# Side-chain choices in a minibinder for a Pam3 gp18-like plug domain

The target was a cyanophage baseplate Pam3 plug gp18 domain-containing protein from Alcaligenaceae, and the sequence used may be one domain of it. The binding site lay near its N terminus, taking in a stretch of loop, the strand that follows and some strand residues farther along.

Target sequence: MRQIPLSLDPNQSLGVVLGGQNCKIRLAQRSTGLYLDLFVNDAPVVQSVLCRDRVKIVRGEHLGFVGELVFIDRFGRLDPDYSGLTGRFALVYIEAHEL

Starting minibinder, 88 residues: GLSLLIEQWRNPYDKDGEKIGMYAVQLLQKDDGSYRVRIYYKSDPNLDENQPEESMKNAELVKDVDLDVDTEEEAEEAYQRIADEVMN

In silico complex, binder last:
Amino acid sequence: MRQIPLSLDPNQSLGVVLGGQNCKIRLAQRSTGLYLDLFVNDAPVVQSVLCRDRVKIVRGEHLGFVGELVFIDRFGRLDPDYSGLTGRFALVYIEAHEL
Amino acid sequence: GLSLLIEQWRNPYDKDGEKIGMYAVQLLQKDDGSYRVRIYYKSDPNLDENQPEESMKNAELVKDVDLDVDTEEEAEEAYQRIADEVMN
């Protein structure tokens, strides 16, 4: 497992190498929750996925992504929001062999 | 050469909550396996957050440091600390 570094911005993006894949992640805070987009080699894999505590975001290797992304509330069972992204709410990459 | 491991695009805000620019915050790995942090800044409130790579072309290099760490985990922790210090 590997924690992905985030900031406290309600709209943020990052590039990161995950399991040898060139990934881009976008996070956008809306009134209904925190939403995630994932791109691998500039191709979309998932878009506008509502992030929920301990709920798999990608849910399948056939989507062009090896591994999984999940948010974990370190201190409870709340869904993530932007105000806790530097501590309380961790975005975690799970390697395919760990699934 | 340098391999880009992580790049974040972060927006600083002024006291009135208005966006003032954009940072590109990079964790890099050298060919010898050691790690480096680079941070670029561009002072422009109108940069396109949806195209940060294009927006940050020709941005000013404001931090460039080699990390004295042994593991990628330690490098990521130092990267996060340095990025937070620059923006605060």

No experiments lie behind this account: all structures and effects on binding were computed.

The binder's first strand paired with the target's, with binder L5, E7 and W9 making backbone hydrogen bonds to target V17, G15 and S13. Its second helix met the loop at target R2 and P5. Each candidate carried one swap in the binder and was compared with the baseline, the best design up to that point.

## The second helix and the paired strand

The first candidate, Q80F in the second helix, was predicted to diminish binding. The glutamine had rested against target P5, whereas with phenylalanine the binder could not be placed reliably on the target. Aromatic rings often stack well on proline, but this one may have been too bulky or rigid for the space.

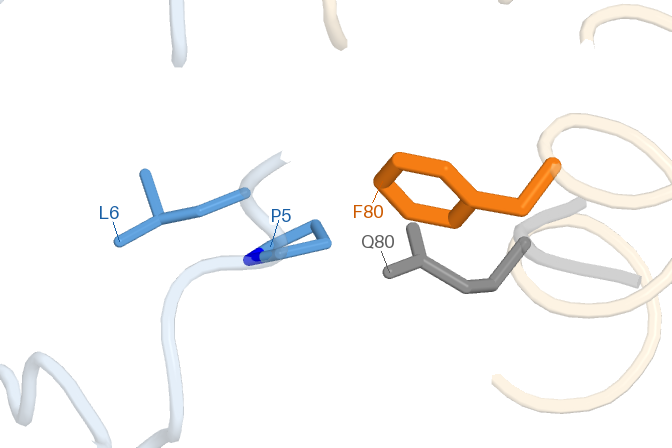
Q80F beside target P5 and L6, with the old side chain in gray, the new one in orange and target residues in blue. Here and below, any dashes link polar atoms that lie close in one sampled model; some don't hold up in repeat predictions, and the text doesn't count them.

With W9Y in the first strand, the modelled interaction got weaker. Besides pairing through its backbone, the tryptophan had covered target S13 and L14. Tyrosine offers a smaller ring surface, which could explain the loss, although this complex was too uncertain to show its contacts.

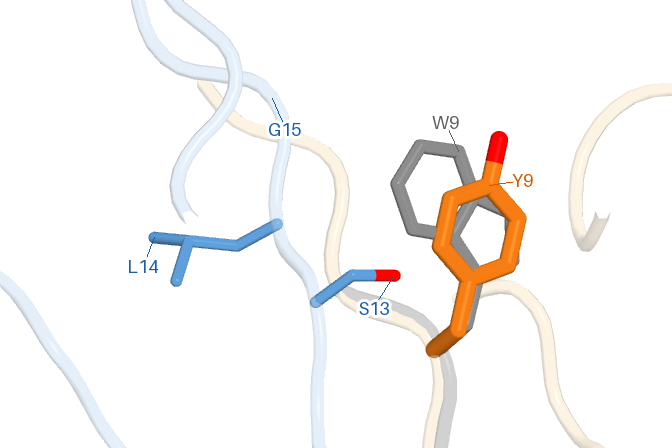
W9Y with target S13, L14 and G15.

## The binder loop beside the target strand

E49D, which shortened an acidic loop residue, also weakened the modelled interaction. The glutamate had only grazed target N11 and S13, and the aspartate version gave no dependable arrangement to inspect. Keeping the charge while reducing the reach apparently offered nothing useful.

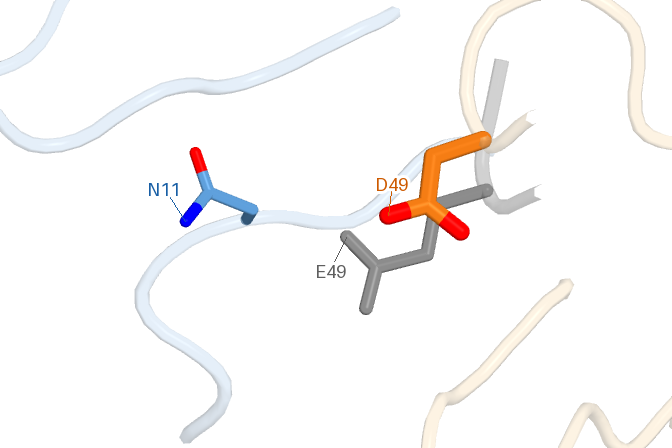
E49D near target N11.

At the same position, E49I was predicted to boost binding and became the baseline. Where glutamate had made glancing contact, isoleucine lay against target N11 and Q12, and its backbone formed a hydrogen bond to target S13. Binder N11 lost its backbone hydrogen bond to target D9, but the closer fit of the loop seemingly outweighed that. Even polar residues have carbon surfaces on which a hydrophobic side chain can settle.

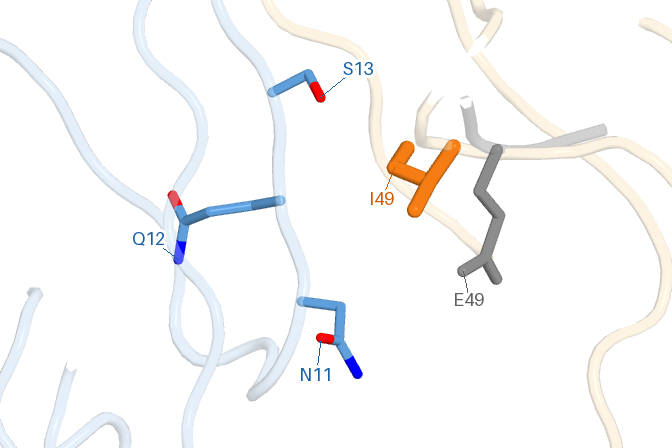
E49I with target N11, Q12 and S13.

## The binder's sheet and first helix

Adding I6Y to this baseline made the modelled interaction weaker. The first-strand isoleucine had been in contact with target P5, and no trustworthy placement emerged with tyrosine. A compact aliphatic group may fit beside the paired strands more easily than a long ring with a polar tip.

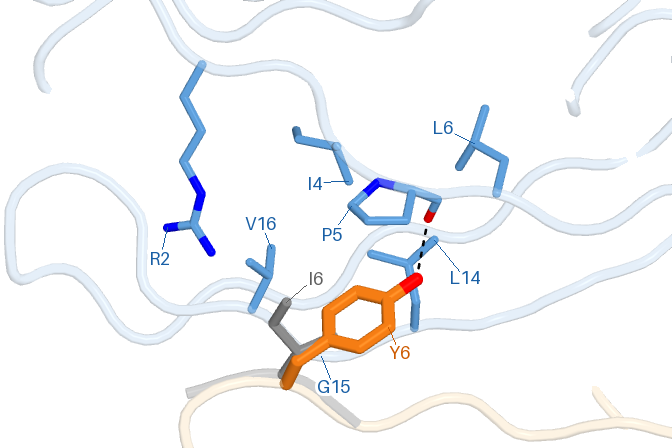
I6Y among target residues including I4, P5, L14 and V16.

Two residues along, Q8F was predicted to diminish binding. The glutamine had formed a hydrogen bond to the backbone of target P5, which a phenylalanine side chain cannot do. That is a plausible cause, though the candidate's own binding geometry remained unresolved.

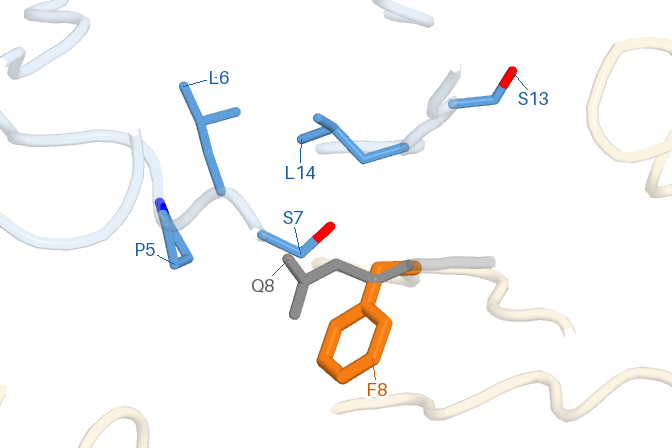
Q8F with target P5, L6, S7, S13 and L14.

The modelled interaction got much weaker with P52W, in the first helix. Proline had just brushed target S13 and K24, and the tryptophan version could not be positioned with confidence. Light contact need not mean spare room: the large ring may have crowded the interface, or removing proline may have altered the local backbone.

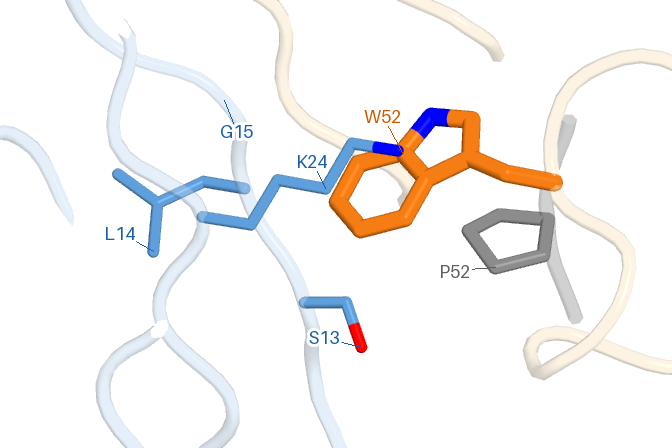
P52W near target S13, L14, G15 and K24.

A24K, in the second strand, was predicted to diminish binding. Neither alanine nor lysine touched the target consistently. Elsewhere, binder Q80 gained contact with target P5 while binder W9 lost contact with target G15, suggesting that the long, charged side chain acted indirectly by disturbing its neighbours.

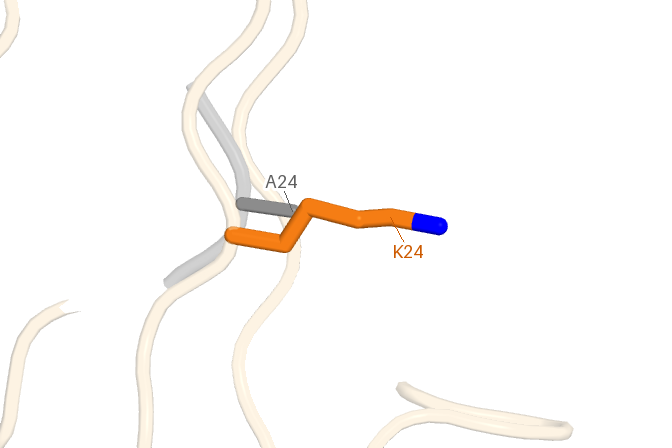
A24K, with no target residue close enough to be drawn.

## Along the first strand

Y13R strengthened the modelled interaction and joined E49I in the baseline. Both tyrosine and arginine only skimmed target D9, so direct contacts did not explain the gain. Attraction between the new positive charge and that aspartate is a reasonable inference, since charges can interact without close packing.

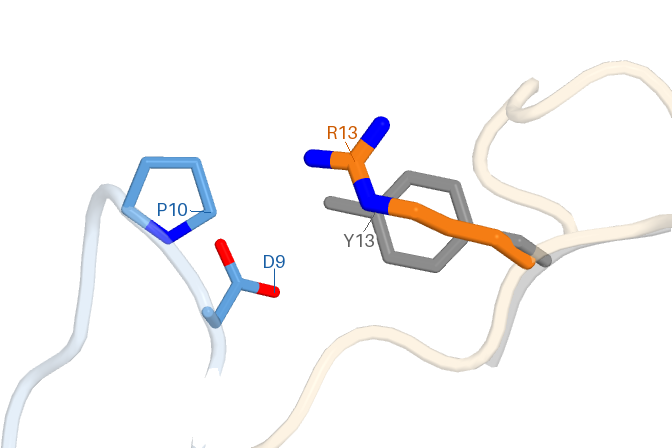
Y13R near target D9 and P10.

W9Y was tried again on this baseline, and again it was predicted to diminish binding. This time the contacts could be read: tyrosine kept the backbone pairing and packing with target S13 but lost tryptophan's contact with target L14. The broader indole ring appeared necessary to reach that hydrophobic neighbour.

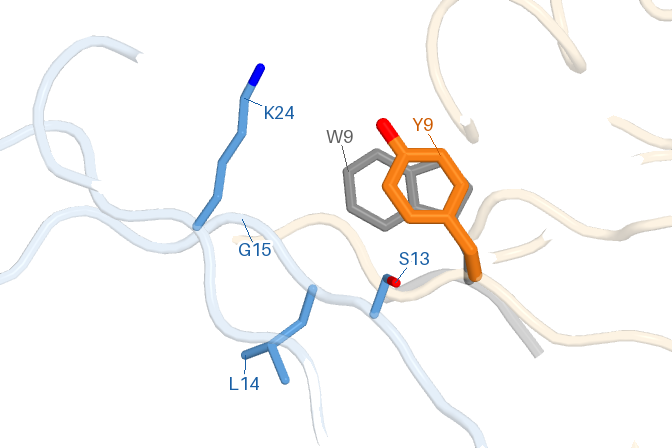
W9Y with target S13, L14, G15 and K24.

The next swap, P12Y, was predicted to boost binding and was carried forward. Position 12 had no lasting contact with the target before or after. However, binder N11 gained hydrogen bonds to target D9 and to the backbone of target N11, and binder N50 came to rest against target R26. Proline restricts the backbone and lacks an amide hydrogen, so replacing it may have let the strand settle better. Whether tyrosine itself mattered was not tested.

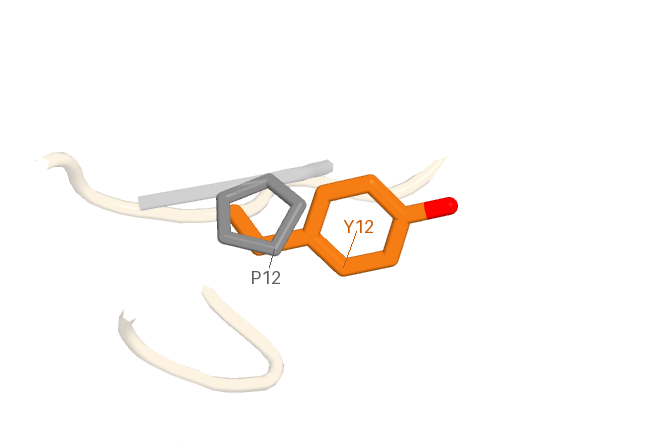
P12Y, with no target residue near enough to appear.

Q8L left the modelled interaction far weaker. Glutamine had touched target P5 and hydrogen-bonded to its backbone, whereas leucine leaned on target S7 and L14. Binder R10 exchanged its packing on target S7 for a hydrogen bond and gained packing and a salt bridge with target D9, while binder N11 lost its hydrogen bonds to target D9 and N11. Taken with Q8F, this suggested that a polar anchor at position 8 was worth more than added hydrophobic surface.

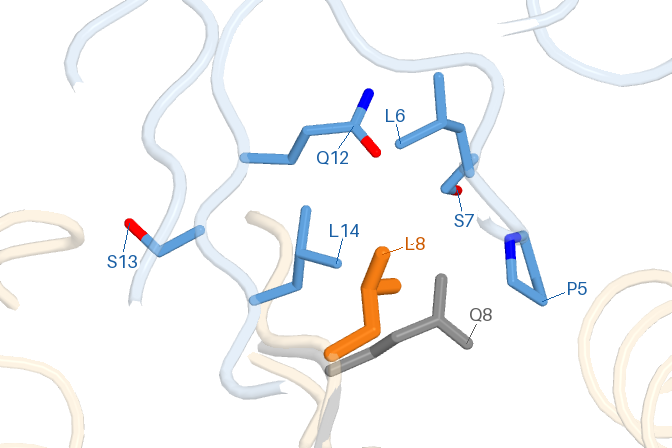
Q8L among target residues including P5, S7 and L14.

Near the start of the strand, L4F left predicted binding essentially unchanged, and the baseline kept its leucine. Either side chain made only marginal contact with target V17, so the larger ring probably had little to engage.

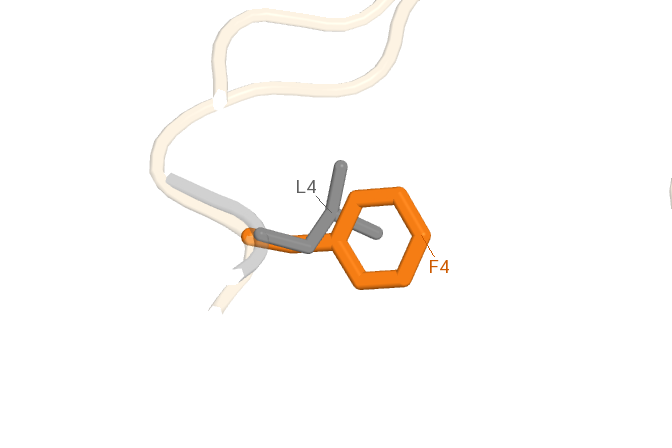
L4F, with no target residue within drawing range.

## Around the target's N-terminal loop

With Y79M in the second helix, the modelled interaction got stronger, and this candidate became the baseline. The tyrosine had touched target P5 in the starting design but no longer did so steadily. Methionine packed against that proline, although binder Q8 stopped doing so. A flexible, nonpolar chain may follow the proline ring more closely than a rigid aromatic one.

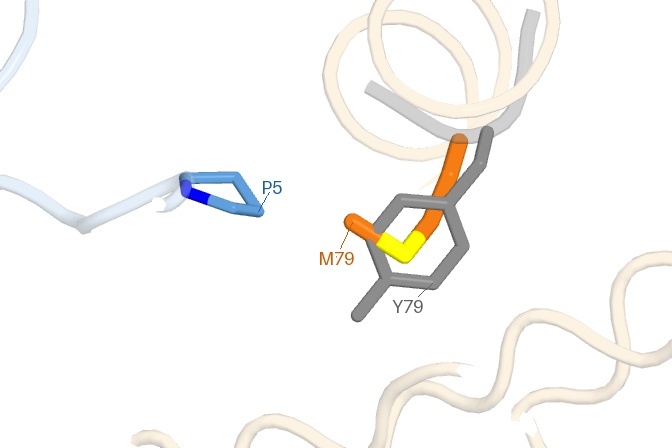
Y79M beside target P5.

R13Y, a return to the original first-strand residue, was predicted to diminish binding. By now the arginine formed a salt bridge with target D9, which tyrosine replaced with a hydrogen bond. Binder N11 also lost its hydrogen bonds to target D9 and N11. The reversal supported the idea that a positive charge suited this spot.

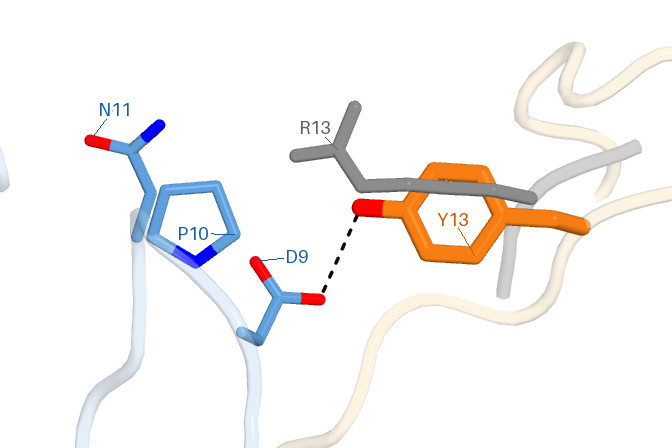
R13Y with target D9, P10 and N11.

Back in the second helix, Q80W was predicted to diminish binding sharply. Glutamine had both packed against target P5 and hydrogen-bonded to the backbone of target L6, while tryptophan yielded no reliable complex. As with Q80F, an aromatic ring seemed a poor substitute for a slim side chain with a polar end.

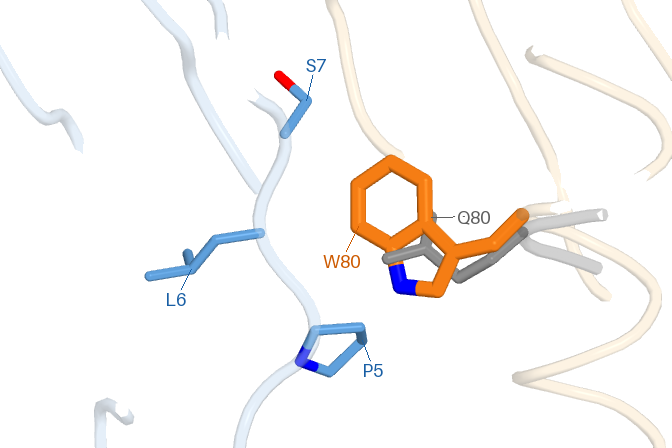
Q80W near target P5, L6 and S7.

E72W, in the same helix, weakened the modelled interaction. The glutamate's salt bridge with target R2 gave way to tryptophan lying against that arginine. Binder E76 lost its own salt bridge to target R2 too, while gaining contact with target P5. Aromatic rings can interact favorably with arginine, but here that apparently did not repay the lost charge pairing.

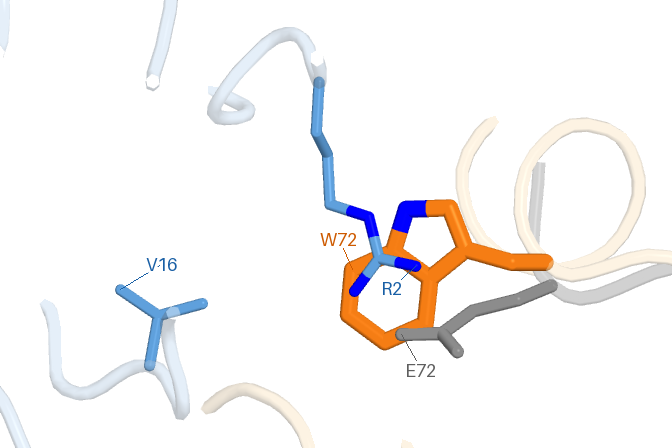
E72W with target R2 and V16.

The modelled interaction became much weaker with R10Q in the first strand. Arginine had lain along target S7, and glutamine formed a hydrogen bond to it instead. Meanwhile, binder N11 lost its hydrogen bonds to target D9 and N11. That disruption, perhaps with the removal of a positive charge near the aspartate, probably cost more than the new bond supplied.

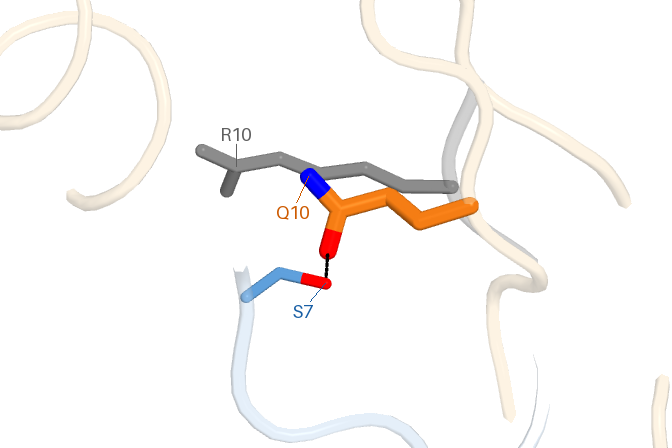
R10Q beside target S7.

## The interface as a whole

The best design combined P12Y+Y13R+E49I+Y79M. Its modelled interaction was far stronger than that of the starting design, and its interface was predicted with confidence.

Final sequence: GLSLLIEQWRNYRDKDGEKIGMYAVQLLQKDDGSYRVRIYYKSDPNLDINQPEESMKNAELVKDVDLDVDTEEEAEEAMQRIADEVMN

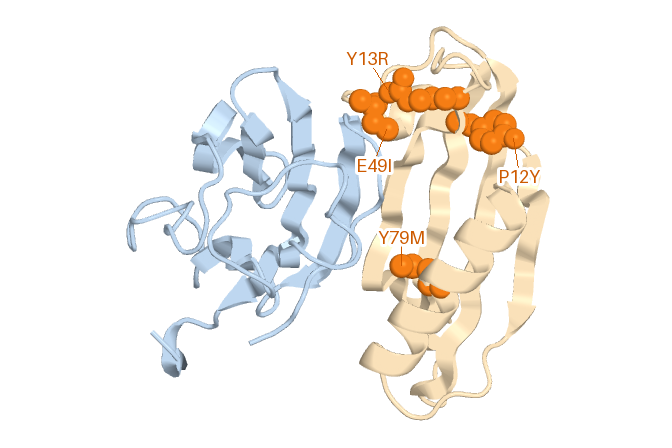
The whole final complex, with the target in pale blue, the binder in pale orange and side chains that differ from the start as orange spheres.

The predictions favored a binder built around backbone pairing from L5, E7 and W9 to target V17, G15 and S13, with the broad ring of W9 covering target S13, L14 and G15. Around target P5, they favored nonaromatic hydrophobic side chains at binder I6 and M79, together with glutamines at 8 and 80 that could hydrogen-bond to the target's backbone. In the binder loop, isoleucine at 49 suited target N11 and Q12 better than either acidic residue.

Complementary charge completed the modelled interface: binder E72 and E76 faced target R2, binder E53 faced target K24, and binder R13 faced target D9. Near that aspartate, the predictions also favored keeping binder R10, having tyrosine rather than proline at 12, and preserving the hydrogen bonds of binder N11.

They argued against aromatic swaps at binder positions 6, 8, 52, 72 and 80, leucine at 8, a smaller ring at 9 and lysine at 24. A new contact did not ensure stronger predicted binding, especially when it came at the expense of neighbouring hydrogen bonds or salt bridges.